Designing an antibody against a Gluconacetobacter NIPSNAP family protein

A surface that mixes charged and greasy side chains poses a chemical problem: a binder must cover the nonpolar parts without stranding polar groups away from water. This site, on a NIPSNAP family protein from Gluconacetobacter, set arginines, amides, aromatic rings and isoleucines close together, mainly on helices and strands. The binder was an antibody Fv. All structures, and all gains, losses and ties, were computed rather than measured.

Target sequence: MISEERKYRLVPGSMAEFISLYKAEGYPIISRYATLVGCWTHESGVLNTISFIWSYDSFVERDRQRQLLAANPQWQDFNRKIIGFITFQESIFLKSISLS

Starting design: VH: EVQLVESGGGLVQPGGSLRLSCATSGFTLGLAFMSWVRQAPGKGLVWIGEVIAGTSETNYTPSLKDQFTISRDNAKNTLYLQMNSLRAEDTAVYYCTRTLDLGDIPIPHTLEYWGQGTLVTVSS VL: DIQMTQSPSSLSASVGDRVTITCRASQDISKFLNWYQQKPGKAPKLLIYYTSRLQSGVPSRFSGSGSGTDFTFTISSLQPEDIATYYCQQSDTAPVTFGQGTKLEIK

Folding the sequences together gives this model.
Amino acid sequence: MISEERKYRLVPGSMAEFISLYKAEGYPIISRYATLVGCWTHESGVLNTISFIWSYDSFVERDRQRQLLAANPQWQDFNRKIIGFITFQESIFLKSISLS
Amino acid sequence: EVQLVESGGGLVQPGGSLRLSCATSGFTLGLAFMSWVRQAPGKGLVWIGEVIAGTSETNYTPSLKDQFTISRDNAKNTLYLQMNSLRAEDTAVYYCTRTLDLGDIPIPHTLEYWGQGTLVTVSS
Amino acid sequence: DIQMTQSPSSLSASVGDRVTITCRASQDISKFLNWYQQKPGKAPKLLIYYTSRLQSGVPSRFSGSGSGTDFTFTISSLQPEDIATYYCQQSDTAPVTFGQGTKLEIK
């Protein structure tokens, strides 16, 4: 299992609208292709930043699911709506560890 | 790094056909919006059409729709442009392009990467 | 189809000058407008997308503004390497359409 953190820095003042749009349109779509581990707004450091962590069974499965997501017309439409919010983005891959 | 390399251009007679190829590397071809754009000598840019990210679906400039077909082979990392019933006005440099990608968010219609182009000359 | 009209068609300016090119869309395209630079014998290069966002590696002397139907591209201090033809392009609606281009020369 792998996880991917998607970090988005947004236009200042747009966080509430972005979250509303993502909740209404983005999440219902992408959740069919990936499992959400969690979503956080950054309360310190670089402000106006939101992080999503998604999980997949493997990198191969992630690539397969990302191809299916890219083909979804509603996802394509959603992407056009969010381009105006995002000023920076970053992807970080994470592996689970056990603390027992 | 992203690379796009067009090939298959050359001299063709009016009424003829030609297939252009665009060899791609540095990204997953099947996840990208890919387009063909042409430019006649000394003229502006004309968008021919696109293949939609994650699909085999295509969209074309309406006046060119019956003449051109865009396809891709994801296993070979190659985009194609099939050109039919060519006329002198189709003489141009043909560019392969890939859209802007904000990480895993491909953005249609913003043409970030361009190949060097391949010249097609339609002359009798 | 959305018609894109650039002005002027050609422009001559001195090194250090502020250069302005305008682009008008035949209908409201929000902020879905891009600017490209094309040097002779080369492919176009994306400079600016979404009206005002600089592509990675593009010098800060380049800028864009506008919304709706009227858009402006500016070079704050012209450099010798900026000799090129500049194209606007709407990214709102297929088919994708370009302005006719503005040829920029150094005096």

Numbering is sequential along each chain, and binder residues are marked heavy or light. Each candidate was built from and compared with the baseline, the best design up to that point.

Candidate 1. Heavy D104L, in CDR-H3, scored below the starting design. The substitution exchanged a carboxylate for a hydrocarbon of similar shape. Neither design could be placed reliably on the target, so no contacts could explain the difference.

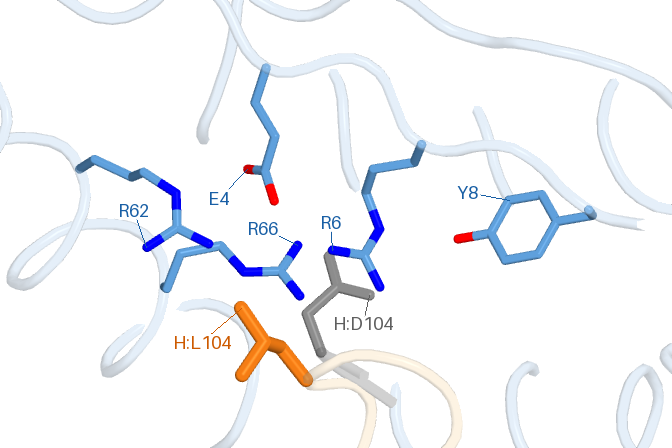
Heavy D104L near target R6, R62 and R66, with the old side chain gray, the new one orange and target residues blue. Throughout, dashed lines are the polar contacts of just the one model drawn; some don't hold up in repeat predictions, and the text doesn't count them.

Candidate 2. With heavy T28S and L29I in CDR-H1 and heavy P108Q in CDR-H3, the modelled interface improved. A credible pose emerged, although none of the new residues touched the target consistently. Removing proline may have freed the loop to settle, but no substitution was tested alone. All three entered the baseline.

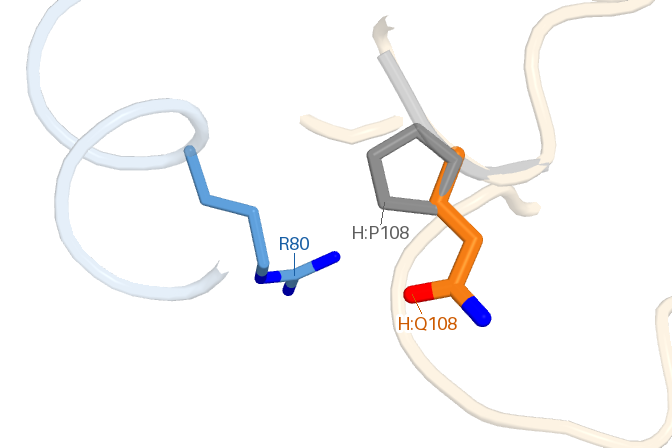
Heavy P108Q near target R80.

Candidate 3. Heavy G103L, in CDR-H3, came out behind in the prediction. The glycine backbone had hydrogen-bonded to target R6, whereas the leucine variant had no dependable pose. Glycine permits close approaches and unusual backbone angles, and leucine plausibly prevented one or the other.

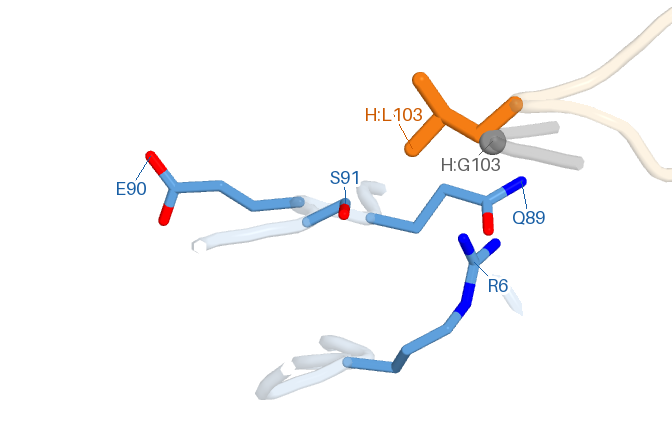
Heavy G103L beside target R6 and Q89.

Candidate 4. Heavy A53W in CDR-H2, heavy D104Q in CDR-H3 and light Y50F in CDR-L2 were together computed to be strongly unfavorable. The alanine had grazed target A70, A71 and Q76, and the tyrosine had rested against target I83 and G84. The aspartate, though near the like charge of target E4, had formed salt bridges with target R6, R62 and R66. The pose became uncertain, perhaps through lost charge pairing or crowding by tryptophan.

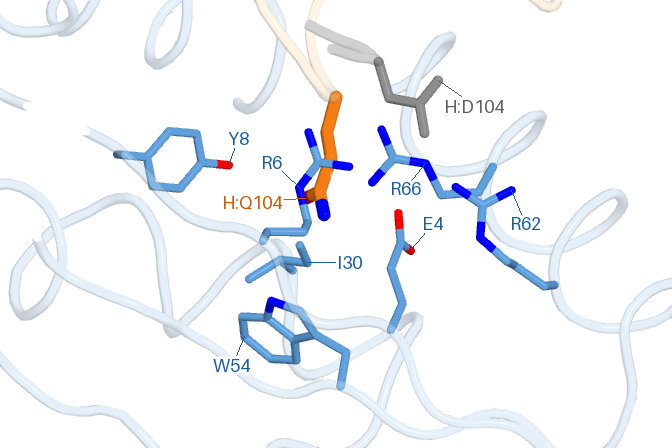
Heavy D104Q, overlaid on the earlier pose, among target E4, R6, R62 and R66.

Candidate 5. Heavy L102R, in CDR-H3, made the modelled interface deteriorate sharply. Leucine had lain against target Q89, and with arginine no reliable placement remained. A long cation was probably ill suited to a nonpolar role on a surface already rich in arginine.

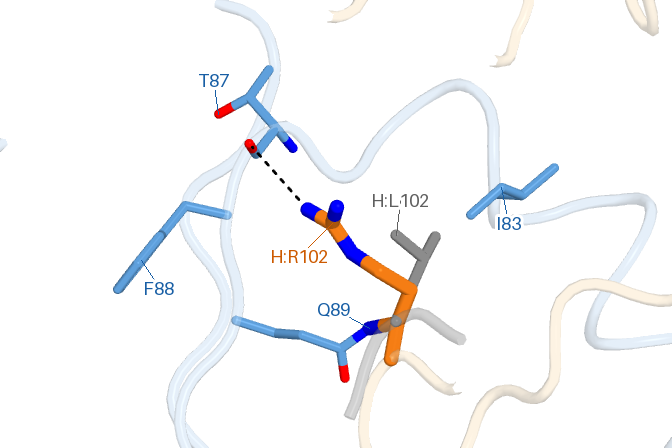
Heavy L102R near target I83, T87 and Q89.

Candidate 6. Heavy L31V in CDR-H1 with heavy I105M in CDR-H3 was superior by the score. Valine kept leucine's contacts with target R66 and Q67. Methionine retained isoleucine's contacts with target Y8 and N79 and also reached W75, I82 and I86, suggesting that a flexible chain filled this hollow better. Heavy D104 gained a backbone hydrogen bond to target W75 but lost its salt bridge to R6. Both substitutions were kept, their contributions unresolved.

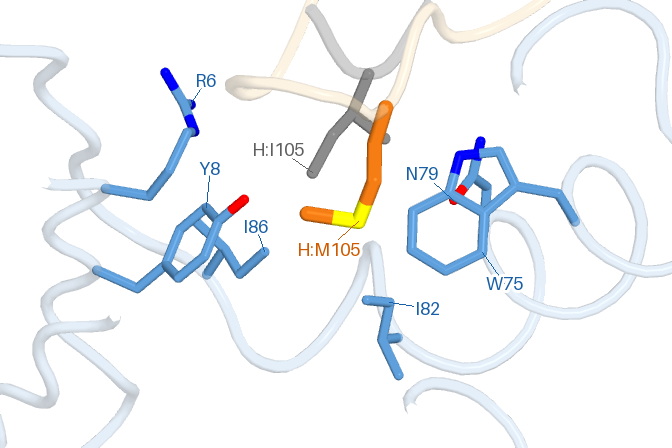
Heavy I105M among target Y8, W75, N79, I82 and I86.

Candidate 7. Heavy D101S and D104E in CDR-H3, with light Y50R in CDR-L2, scored far below the baseline. Heavy D101 had paired with target R66, the heavy D104 backbone had bonded to target W75, and light Y50 had covered target I83 and G84. No convincing pose survived. Removing an acid, lengthening another or putting a charge against a nonpolar patch could each have contributed.

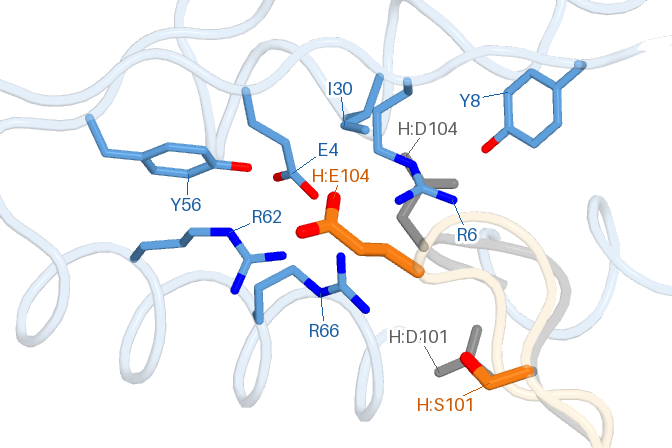
Heavy D104E and D101S, overlaid on the earlier pose, near target R6, R62 and R66.

Candidate 8. Heavy G30L in CDR-H1 and heavy G54M in CDR-H2 came out far behind in the prediction. Both glycines had skimmed target Q67, and heavy G54 also A70 and A71. The variant could not be positioned with confidence, possibly because this helix left little room for added side chains.

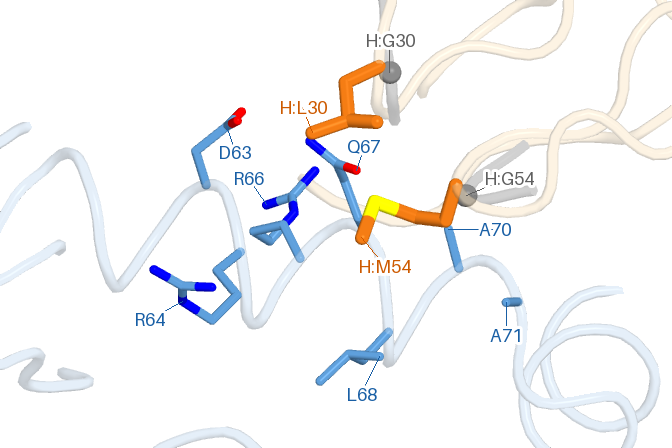
Heavy G54M and G30L, overlaid on the earlier pose, beside target Q67, A70 and A71.

Candidate 9. Heavy S28M, in CDR-H1, was computed to be favorable and joined the baseline. Serine had hydrogen-bonded to target D63, and methionine leaned against that residue instead. An exposed hydrogen bond competes with water and often contributes little, so broader surface contact may have been worth more.

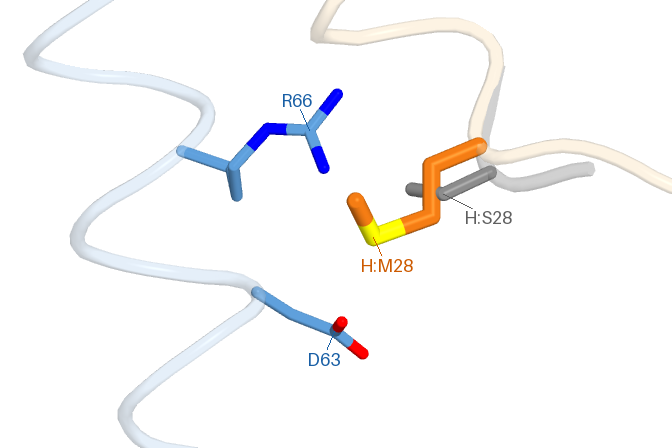
Heavy S28M near target D63 and R66.

Candidate 10. With heavy M105H, in CDR-H3, the modelled interface improved. Histidine kept methionine's contacts with target Y8, W75, N79 and I82, exchanged I86 for F78, and added hydrogen bonds to Y8 and N79. A polar ring apparently suited a hollow that was both aromatic and able to hydrogen-bond. Elsewhere, heavy A53 settled against target A70, while heavy G103 lost backbone bonds to target R66 and Q89. The histidine was carried forward.

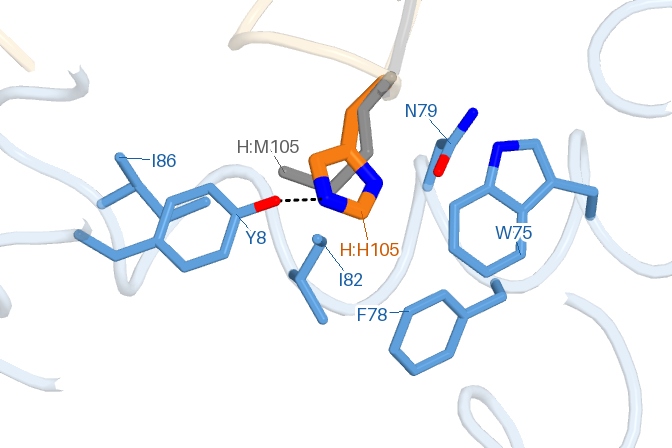
Heavy M105H among target Y8, W75, F78, N79 and I82.

Candidate 11. Heavy D104L with heavy H105I, both in CDR-H3, was markedly inferior by the score. Leucine touched target R6 and R66 and kept the backbone bond to W75, but gave up aspartate's salt bridge to R66. Isoleucine lost histidine's hydrogen bonds and its contacts with target W75 and F78. A new salt bridge from heavy D101 to target R66 evidently did not compensate.

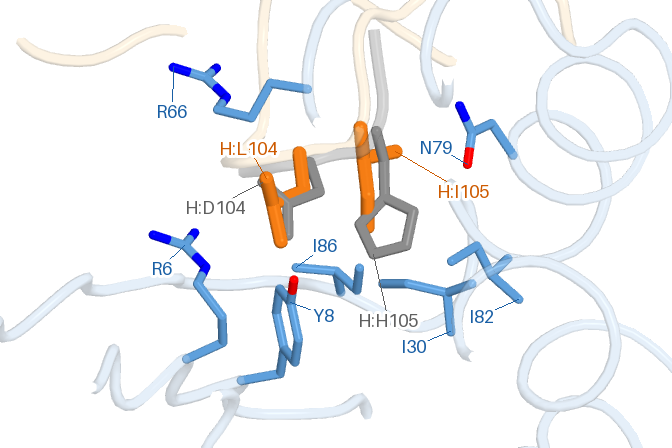
Heavy D104L and H105I near target R6, Y8, R66 and N79.

Candidate 12. Heavy H105I alone also scored far below the baseline. Isoleucine still touched target Y8, N79 and I82, but offered no side-chain hydrogen bonds and missed W75 and F78. This substitution was thus sufficient for a large predicted loss, leaving the cost of heavy D104L in the previous candidate unclear.

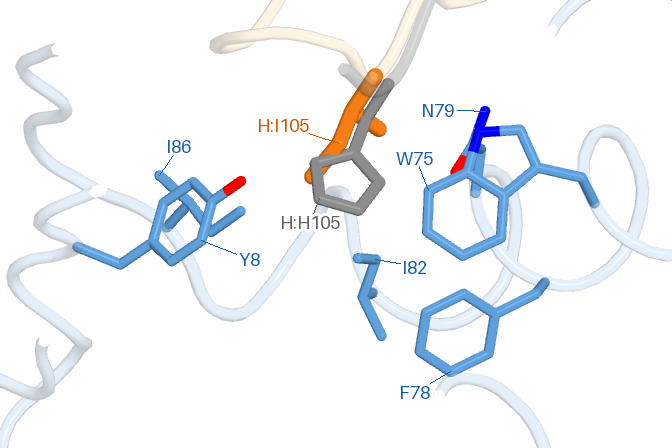
Heavy H105I among target Y8, W75, F78 and N79.

Candidate 13. Light F32W, in CDR-L1, came out about level in the prediction. Tryptophan preserved phenylalanine's contact with target R80 and extended to I83. Heavy D104 gained a salt bridge to target R62, while light D92 lost one to target R80, so the changes may have cancelled. Phenylalanine stayed.

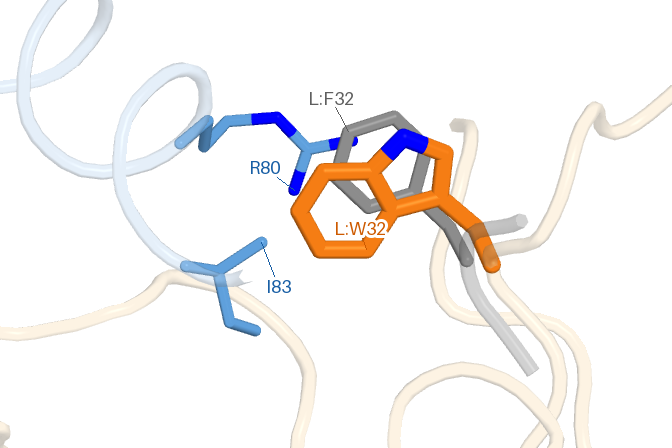
Light F32W beside target R80 and I83.

Candidate 14. Heavy G103A in CDR-H3 with light S91T in CDR-L3 was computed to be highly unfavorable. Glycine had only brushed target R6, R66 and Q89, whereas alanine pressed against target Y8 and Q89 and bonded to Y8 through its backbone. Threonine turned serine's faint contact with target R80 into a backbone hydrogen bond. These gains did not explain the result. Loop strain from replacing glycine would fit candidate 3, but was not isolated here.

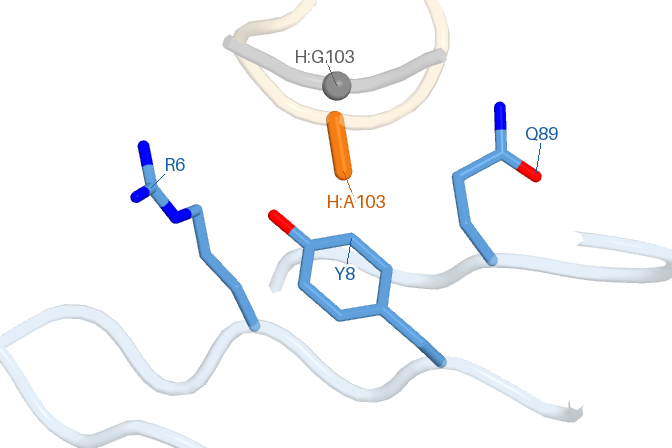
Heavy G103A near target R6, Y8 and Q89.

Candidate 15. Light Y50F, in CDR-L2, left the score essentially unchanged and was not adopted. Phenylalanine covered target I83 and G84 as tyrosine had, suggesting that the hydroxyl was dispensable. By inference, the heavy substitutions were the likelier cause of the loss in candidate 4.

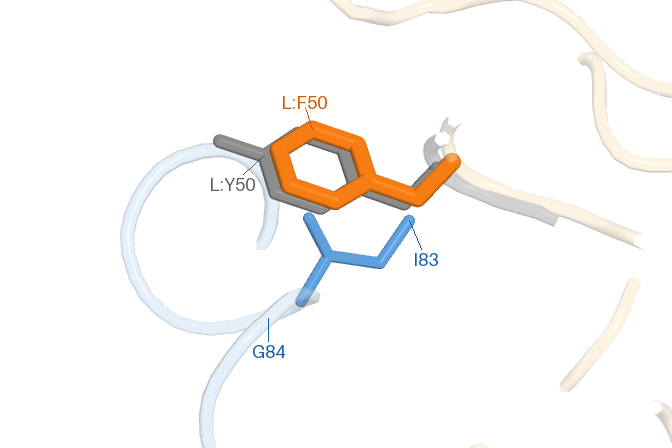
Light Y50F against target I83 and G84.

Candidate 16. Under heavy I107S, in CDR-H3, the modelled interface deteriorated greatly. Isoleucine had spanned target N79 and I83, while serine reached only I83. The small polar side chain probably left this part of the helix poorly covered.

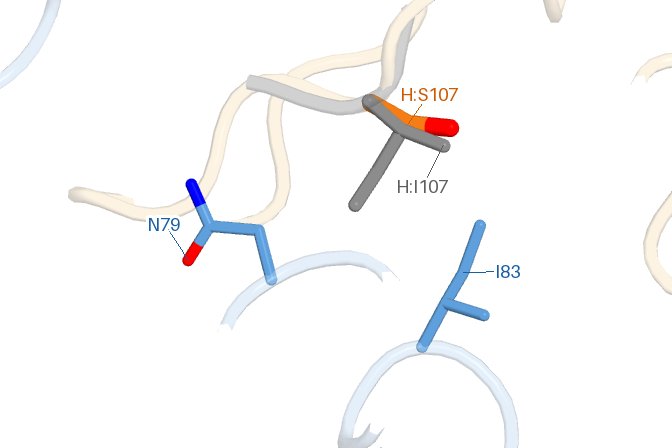
Heavy I107S beside target N79 and I83.

Candidate 17. Heavy L102Y in CDR-H3, light F32M in CDR-L1 and light Y50S in CDR-L2 were together far inferior by the score. The leucine had nestled against target I83 and I86, the phenylalanine against target R80, and the tyrosine against target I83 and G84. The variant lacked a trustworthy pose. Crowding at heavy 102 and loss of the light rings were plausible but inseparable causes.

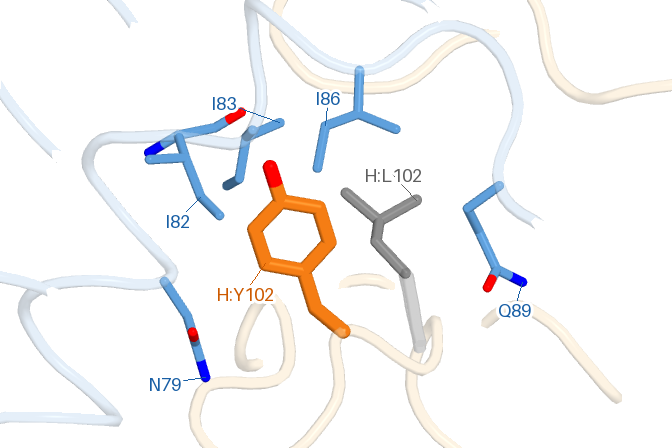
Heavy L102Y, overlaid on the earlier pose, near target I82, I83 and I86.

The best design overall was candidate 10, which carried heavy T28M, L29I, L31V, I105H and P108Q. It scored far above the start and had a confidently predicted interface.

Final design: VH: EVQLVESGGGLVQPGGSLRLSCATSGFMIGVAFMSWVRQAPGKGLVWIGEVIAGTSETNYTPSLKDQFTISRDNAKNTLYLQMNSLRAEDTAVYYCTRTLDLGDHPIQHTLEYWGQGTLVTVSS VL: DIQMTQSPSSLSASVGDRVTITCRASQDISKFLNWYQQKPGKAPKLLIYYTSRLQSGVPSRFSGSGSGTDFTFTISSLQPEDIATYYCQQSDTAPVTFGQGTKLEIK

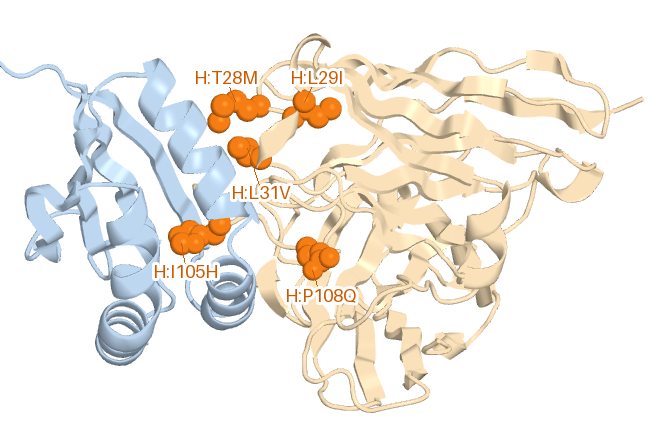
The final complex, with the target pale blue, the binder pale orange and side chains that differ from the start as orange spheres.

The predictions favored an interface centered on CDR-H3. Heavy 105 did best as histidine, whose ring met target W75 and F78 while hydrogen-bonding to Y8 and N79. Leucine at heavy 102 and isoleucine at heavy 107 supplied nonpolar cover around target I83. Glycine at heavy 103 and aspartate at heavy 104, paired with target R66, were never bettered, although much of that evidence came from combined substitutions. At the edges, the predictions favored methionine at heavy 28 against target D63 and tolerated alternative aromatic rings at light 32 and 50, over target R80 and I83.

The clearest things to avoid, by these estimates, were arginine at heavy 102, leucine at heavy 103, isoleucine at heavy 105 and serine at heavy 107. Added bulk at heavy 30, 53 and 54, facing the helix from target Q67 to A71, was also suspect, though tested only in combinations.